The target was a protein containing a CdiI immunity domain. Its site was a surface of helices and loops on which aromatic side chains lay among charged ones.

Target sequence: MSIYSNIDKYIDYFSNTNREFCIIVSGYPEYEDELYNFIDEVYKSDLLKKDYRPYLESLEDSEELFNIIGTEEIIEYIDMADFETVKALLTYYVRWHRFDDEAWEWVAETGIFFKLLNRIKEIVG

Starting minibinder, 76 residues: MSRRDIIRIKVSSEWDKEDRDELAFRLEFQLLRRYRALLGEDSPEYKKALRLYEAIKNGDVGEYLDGVFEFPRLPQ

A model of the two together, with the target as the first chain:
Amino acid sequence: MSIYSNIDKYIDYFSNTNREFCIIVSGYPEYEDELYNFIDEVYKSDLLKKDYRPYLESLEDSEELFNIIGTEEIIEYIDMADFETVKALLTYYVRWHRFDDEAWEWVAETGIFFKLLNRIKEIVG
Amino acid sequence: MSRRDIIRIKVSSEWDKEDRDELAFRLEFQLLRRYRALLGEDSPEYKKALRLYEAIKNGDVGEYLDGVFEFPRLPQ
């Protein structure tokens, strides 16, 4: 099934930011199946933006963006983002796990995945 | 809470140049800048992160093939 047909399910999943998105097993985070399913569906979708780093670097506000992308301030930025920027941001956060395996928990707890999905739904829906 | 004091960075022999460039980008913005500002350029944390950054930028896959490298997570 596509990420678009499941978007309401994932919005509901990420709406509870107090959820325990992962537990620590043998020193490593193990995420819930629903979060792994979400990530897998993003990777299989057209939401994973090719060349997302040069895209973000080309934005006129790129310096300000990179100052806030690791903070809660990104939430207000997402409100005004167009579809290509939303895809680039989603790709940034999804790929972050490869370099910090606790990143998805922080992104989910902060409400960033919830905000991105709602913005996607606003744009496409 | 205590298990989130460490950032674990996995390096894979299967990475292509795009993956290595993305790691270098993240090392610069998420570790090196913060370690320099908070701990200084002489700190062992900064020096360890810089060595990994330079190895990745130089394509030295043999030294960092299939490894997990741990770095302290600094408070926000």
């Amino acid at each position: 099934m596509s990420i678009y047909s499941n978007i309401d399910k994932y919005i509901d999943y990420f709406s509870n930011t107090n959820r325990e998105f992962c537990i620590i097993v043998s020193g490593y985070p193990e995420y819930e199946d629903e979060l792994y399913n979400f990530i897998d569906e993003v990777y299989k979708s057209d939401l994973l933006k090719k060349d997302y780093r040069p895209y973000l670097e080309s934005l006129e506000d790129s310096e300000e963006l990179f100052n806030i992308i690791g903070t809660e301030e990104i939430i207000e930025y997402i409100d005004m983002a167009d579809f290509e920027t939303v895809k680039a941001l989603l790709t940034y956060y999804v790929r972050w796990h490869r370099f910090d395996d606790e990143a998805w928990e922080w992104v989910a707890e902060t409400g960033i995945f919830f905000k991105l999905l709602n913005r996607i739904k606003e744009i496409v829906g | 809470m205590s298990r989130r004091d460490i950032i674990r960075i996995k390096v894979s022999s299967e990475w292509d140049k795009e993956d290595r460039d993305e790691l270098a980008f993240r090392l610069e913005f998420q570790l090196l800048r913060r370690y320099r500002a908070l701990l200084g350029e002489d700190s062992p944390e900064y020096k360890k992160a810089l060595r990994l950054y330079e190895a990745i930028k130089n394509g030295d896959v043999g030294e960092y093939l299939d490894g997990v490298f741990e770095f302290p997570r600094l408070p926000q």

All structures and changes in binding were computed, not measured. Each trial altered the best design so far, the incumbent, and its substitutions were kept only if the variant replaced it.

### Trial 1

Ile9 to Leu with Phe25 to Tyr left predicted binding about level. On the binder's first helix, Tyr25 preserved packing against target Arg53, Phe66 and Tyr92 and added Glu57, suggesting room for a hydroxyl. Strand residue 9 still only grazed target Phe99.

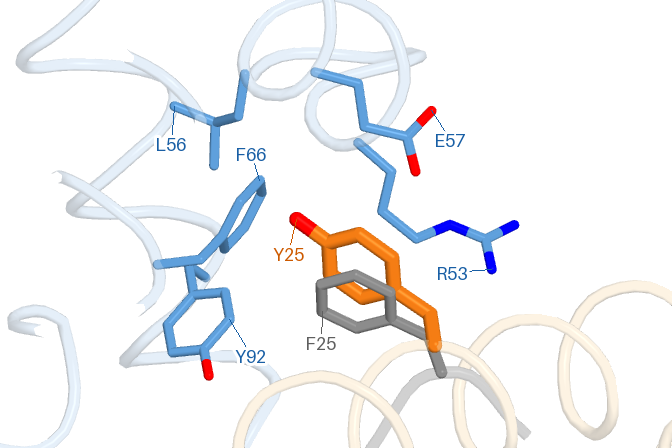
Phe25 to Tyr (old side chain gray, new orange), with target Arg53, Glu57, Phe66 and Tyr92 in blue. Throughout, dashed lines are the polar contacts of just the one model drawn; a bond that most other predictions lack is treated as absent in the text.

### Trial 2

Asp21 to Ser with Glu22 to Asp was judged neutral in the prediction. Ser21 turned a glancing contact with target Arg53 into a hydrogen bond. The shorter Asp22 left target Phe99 and switched its salt bridge from Arg95 to Arg53, perhaps an even exchange.

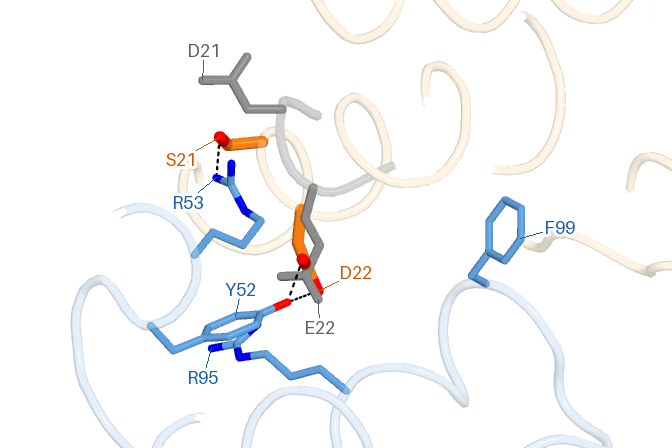
Asp21 to Ser and Glu22 to Asp, with target Tyr52, Arg53, Arg95 and Phe99.

### Trial 3

The variant with Arg3 to Gln and Glu18 to Asn seemed, as modelled, no different in binding. Loop residue 3 remained peripheral. Asn18 removed a negative charge near target Asp51 and hydrogen-bonded to Arg53, without evident benefit.

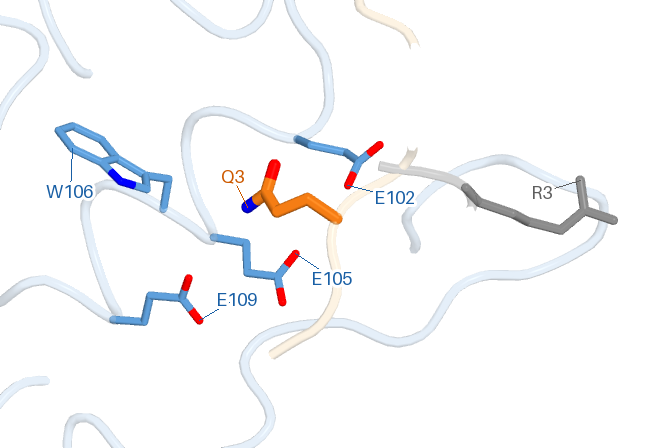
Arg3 to Gln near target Glu102, Glu105 and Trp106, with the old binder superimposed on the new pose.

### Trial 4

Glu22 to Asp with Phe25 to Asn scarcely moved predicted binding. Asp22 again paired with target Arg53. Asn25 gave up the ring's packing against target Phe66 and Tyr92 but hydrogen-bonded to Arg53, which may have compensated.

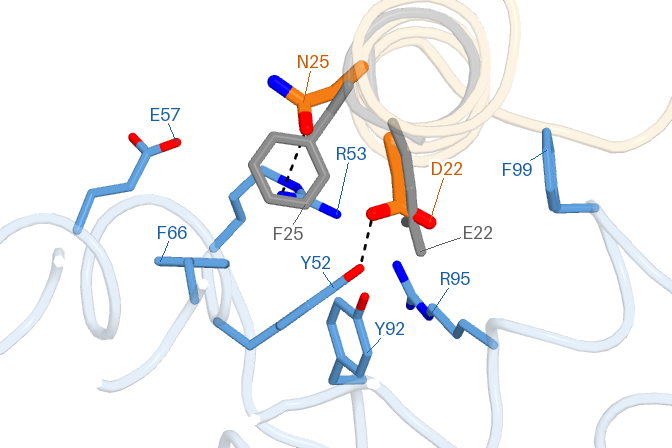
Glu22 to Asp and Phe25 to Asn, with target Arg53, Phe66, Tyr92 and Arg95.

### Trial 5

The binder carrying Ile7 to Val and Glu22 to Gln was predicted to underperform the incumbent. It could not be placed reliably. Strand residue Ile7 had rested against target Asp100, and Glu22 had paired with target Arg95. Losing that charge was a plausible cause, though not an isolated one.

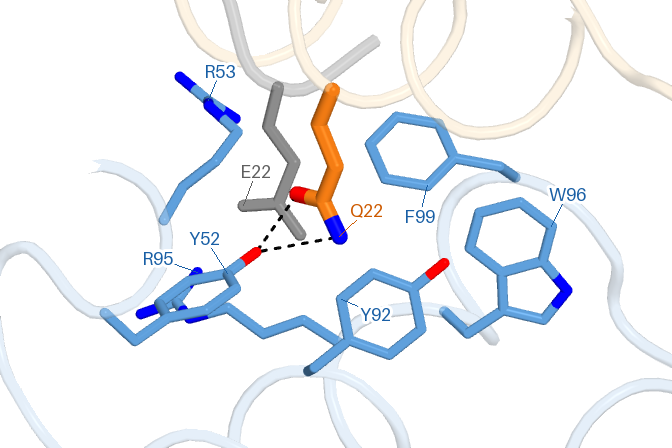
Glu22 to Gln, with target Tyr52, Arg53, Arg95 and Phe99.

### Trial 6

Phe29 to Gln with Glu54 to Asn strengthened predicted binding, and both were kept. Phe29, on the first helix, had lacked a stable partner, whereas Gln29 lay against target Phe66. Binder Arg33 also gained a hydrogen bond to the backbone of target Glu63. Residue 54, on the second helix, stayed off the interface, making Gln29 the likelier, though unproven, contributor.

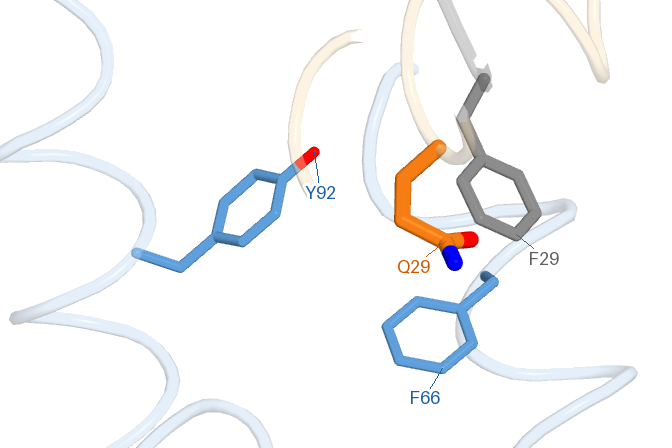
Phe29 to Gln, with target Phe66 and Tyr92.

### Trial 7

With Glu22 to Lys and Gln76 to Thr, predicted binding fell sharply. No dependable pose emerged. Glu22 had formed a salt bridge with target Arg53, and terminal Gln76 had touched target Trp106. A lysine facing the target's arginines was probably repelled, although Thr76 may have contributed.

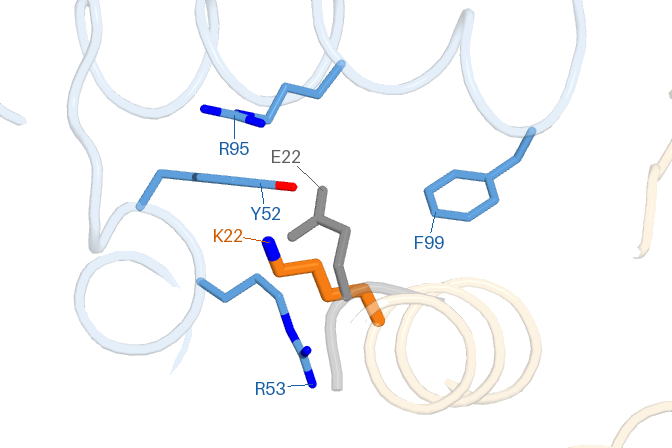
Glu22 to Lys, with target Tyr52, Arg53, Arg95 and Phe99.

### Trial 8

Arg26 to Val with Gln76 to Asn was predicted to be strongly favorable, and the variant became the incumbent. Arg26, on the first helix, had hydrogen-bonded to target Tyr52 and the Tyr92 backbone, but lay against Arg95. Val26 simply packed against target Trp96 and Phe99, plausibly avoiding the cost of burying a positive charge beside another.

Binder Glu22 now paired with target Arg98 instead of Arg53, while Asn76 kept target Trp106 and added Thr71. Either substitution could have contributed.

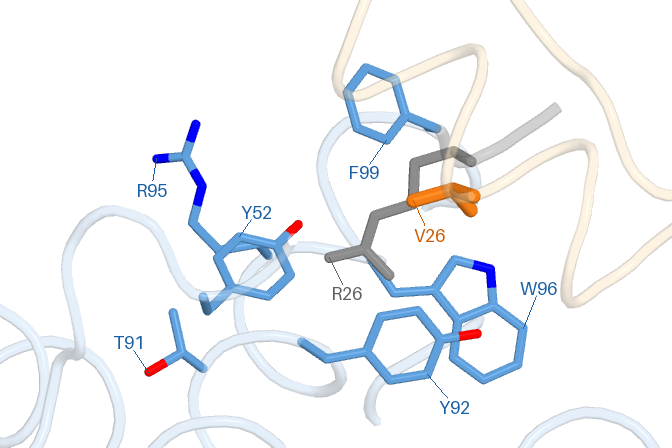
Arg26 to Val, with target Tyr52, Tyr92, Arg95, Trp96 and Phe99.

### Trial 9

The variant with Arg4 to Lys and Trp15 to Tyr, both in loops, was modelled as a stronger binder and carried forward. Lys4 abandoned salt bridges to target Asp101 and Glu102, while Tyr15 maintained packing against target Phe99. Binder Lys10 gained packing and a backbone-to-backbone hydrogen bond with that same phenylalanine, so the benefit may have come indirectly, from a better-seated strand.

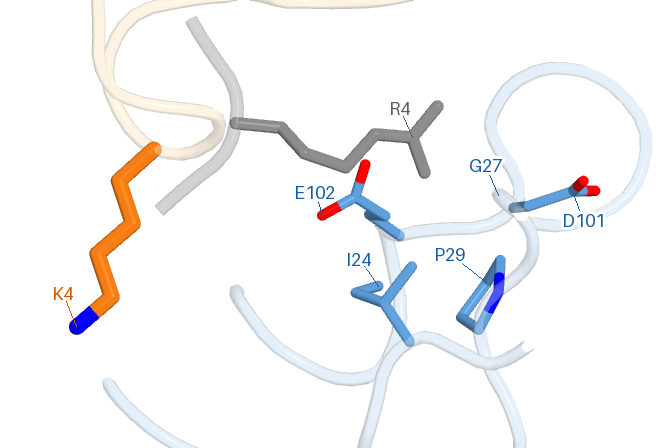
Arg4 to Lys, with target Ile24, Asp101 and Glu102.

### Trial 10

Ile9 to Ala with Gln30 to Val pushed predicted binding steeply downward. The binder's placement became uncertain. Gln30, on the first helix, had lain against target Trp96 and made a hydrogen bond to Tyr92 that valine's side chain could not supply. Ile9 had hardly met the target, but shortening it might have loosened the binder's fold.

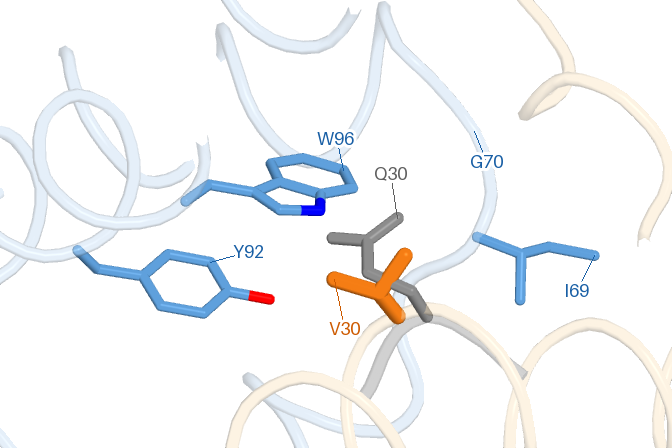
Gln30 to Val, with target Ile69, Tyr92 and Trp96.

### Trial 11

The binder carrying Val26 to Leu and Asn76 to Ser fell far short of the incumbent in predicted binding. Leu26 retained target Trp96 and Phe99 and reached Tyr92, while Ser76 lost the packing and hydrogen bond with target Glu72. Either that loss or an awkward fit of leucine could have been responsible.

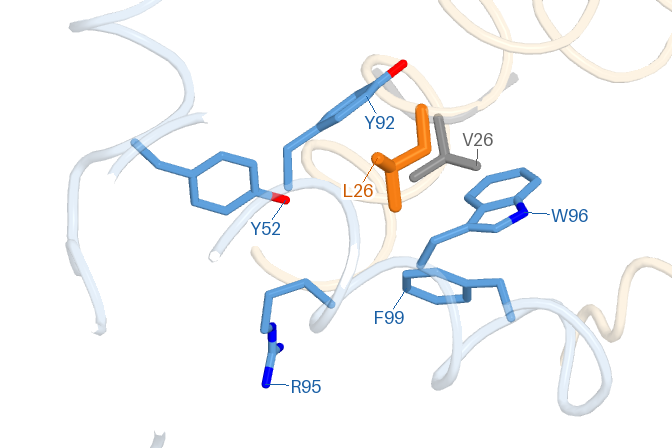
Val26 to Leu, with target Tyr92, Trp96 and Phe99.

### Trial 12

Val26 to Ile with Arg34 to Pro left predicted binding essentially unchanged. Pro34 gave up contact with target Thr71. Ile26 touched the same aromatic residues as leucine had, so size alone seemed not to explain the previous result. Branching near the backbone, shared by valine and isoleucine, may have suited this patch.

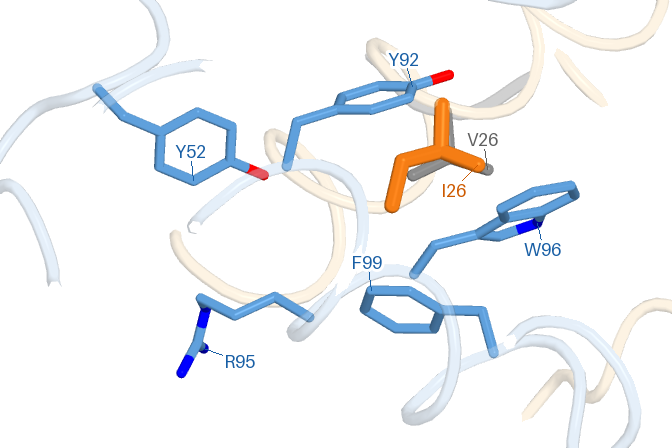
Val26 to Ile, with target Tyr92, Trp96 and Phe99.

### Trial 13

With Glu18 to Met and Glu22 to Gln, computed binding dropped greatly. Met18 lost the salt bridge to target Arg53. Gln22 still hydrogen-bonded to target Tyr52 but no longer paired with Arg95 and Arg98. Together, these losses suggested that the target's arginines favored negative charge over hydrogen bonding alone.

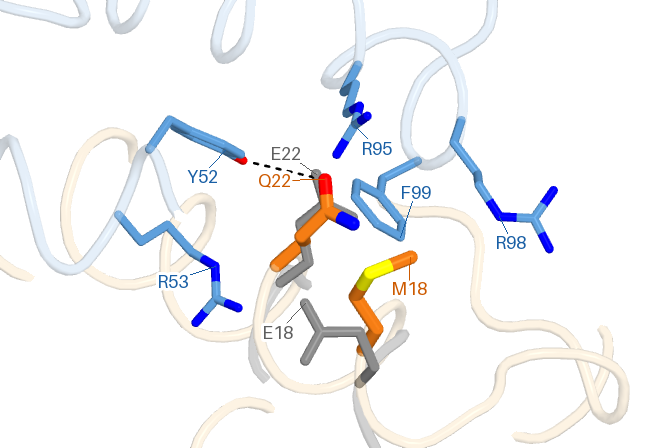
Glu18 to Met and Glu22 to Gln, with target Tyr52, Arg53, Arg95 and Arg98.

### Trial 14

Arg34 to Phe with Arg73 to Leu was predicted to be unfavorable. Residue 34 moved from target Thr71 to Ile69, and loop residue 73 from target Trp106 to Ile68 and Ile69. The pose shifted, and binder Glu22 lost its packing against target Tyr52. The new hydrophobic contacts may have drawn the binder out of position.

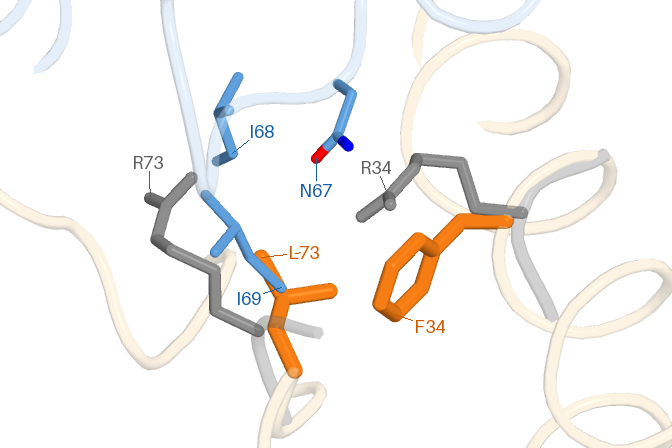
Arg34 to Phe and Arg73 to Leu near target Asn67, Ile68 and Ile69, with the old binder superimposed on the new pose.

### Trial 15

The variant with Phe25 to Leu and Gln30 to Asn was modelled as a far weaker binder. It lacked a trustworthy pose. Phe25 had spanned target Arg53, Glu57, Phe66 and Tyr92. Since losing that ring had been tolerated in trial 4, suspicion also fell on Asn30, perhaps too short to reach target Tyr92.

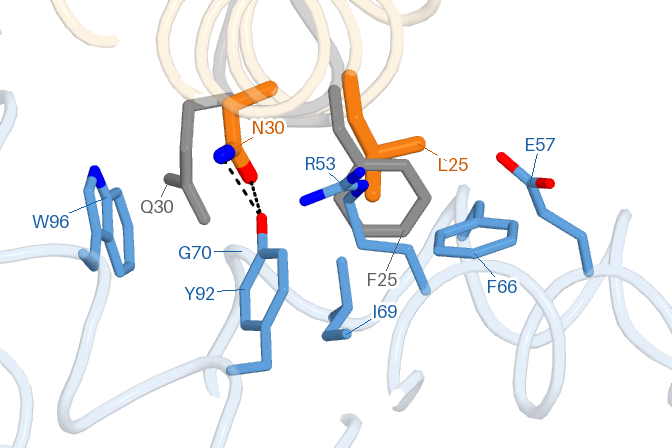
Phe25 to Leu and Gln30 to Asn, with target Arg53, Phe66, Tyr92 and Trp96.

### Trial 16

Gln30 to Glu with Arg33 to Lys pushed predicted binding downward. Glu30 preserved contacts with target Tyr92 and Trp96, but placed a possibly costly charge against their rings. Lys33 kept the salt bridge to target Glu63 while losing the packing with Phe66 and hydrogen bond to Asn67.

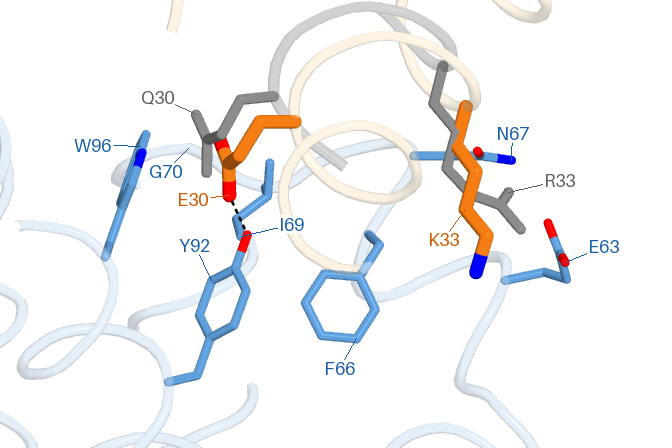
Gln30 to Glu and Arg33 to Lys, with target Glu63, Asn67, Tyr92 and Trp96.

### Trial 17

The binder carrying Asp21 to Glu and Arg33 to Lys was predicted to trail the incumbent by far. The longer Glu21 gained a salt bridge to target Arg53, but Lys33 held only target Phe66, losing Glu63 and Asn67. Both lysine variants suggested that arginine's broad guanidinium group served these partners better, though neither isolated the effect.

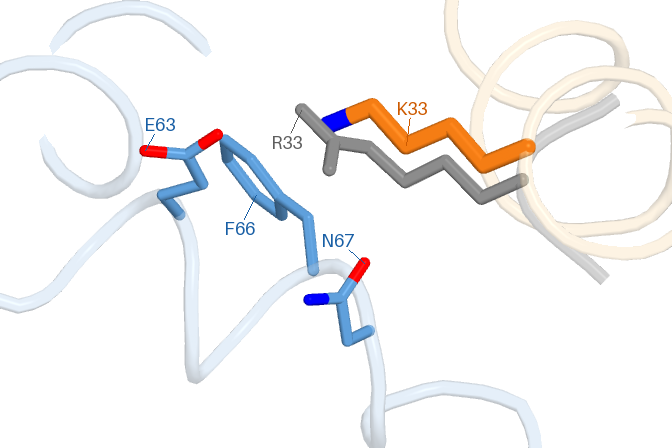
Arg33 to Lys, with target Glu63, Phe66 and Asn67.

### Trial 18

Phe25 to Tyr with Val26 to Ala greatly weakened predicted binding. Tyr25 lost target Phe66, and Ala26 lost target Phe99. Tyrosine had been tolerated in trial 1, albeit in an earlier design, so a gap left by alanine was the likelier explanation.

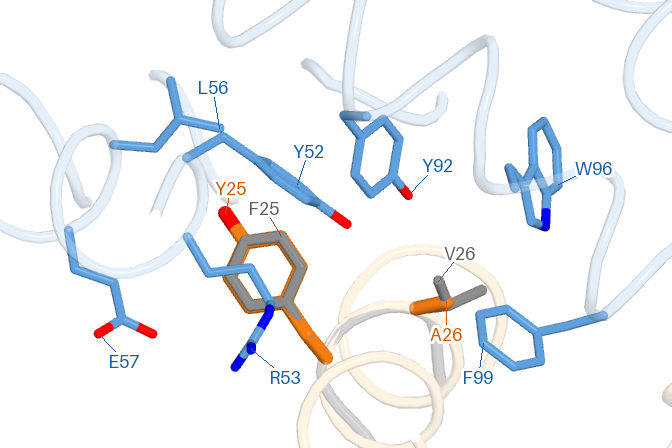
Phe25 to Tyr and Val26 to Ala, with target Arg53, Tyr92, Trp96 and Phe99.

### The final design

The best design was that of trial 9, predicted to bind far better than the start. It carried Arg4 to Lys, Trp15 to Tyr, Arg26 to Val, Phe29 to Gln, Glu54 to Asn and Gln76 to Asn.

Final sequence: MSRKDIIRIKVSSEYDKEDRDELAFVLEQQLLRRYRALLGEDSPEYKKALRLYNAIKNGDVGEYLDGVFEFPRLPN

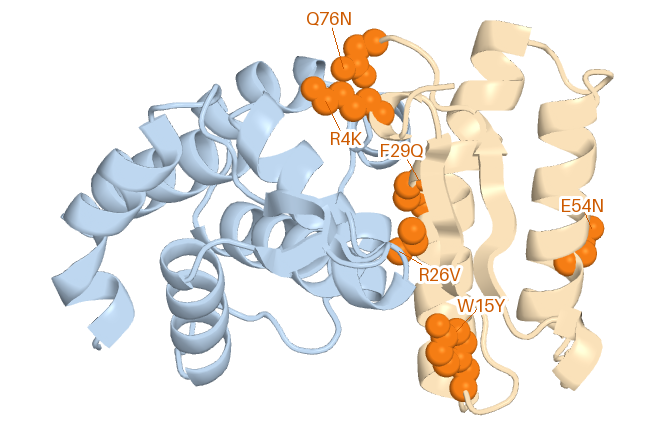
The final complex, target pale blue and binder pale orange, with side chains differing from the start as orange spheres.

Because substitutions came in pairs, preferences at single positions remained inferences. The predictions favored a helix with acids at 18, 19 and especially 22, facing target Arg53, Arg95 and Arg98. At its middle they favored valine or isoleucine at 26 against target Trp96 and Phe99, beside a broadly packed but more replaceable Phe25. Farther along, they favored glutamines at 29 and 30 against the target's aromatic rings, and arginine at 33 spanning target Glu63, Phe66 and Asn67. Binder Lys10, Tyr15 and Leu23 surrounded target Phe99, and binder Asn76 held target Glu72.

The changes to avoid, by these predictions, were a neutral or positive residue at 22, arginine, alanine or possibly leucine at 26, a shorter or charged residue at 30, lysine at 33, and hydrophobic residues at 34 and 73 together.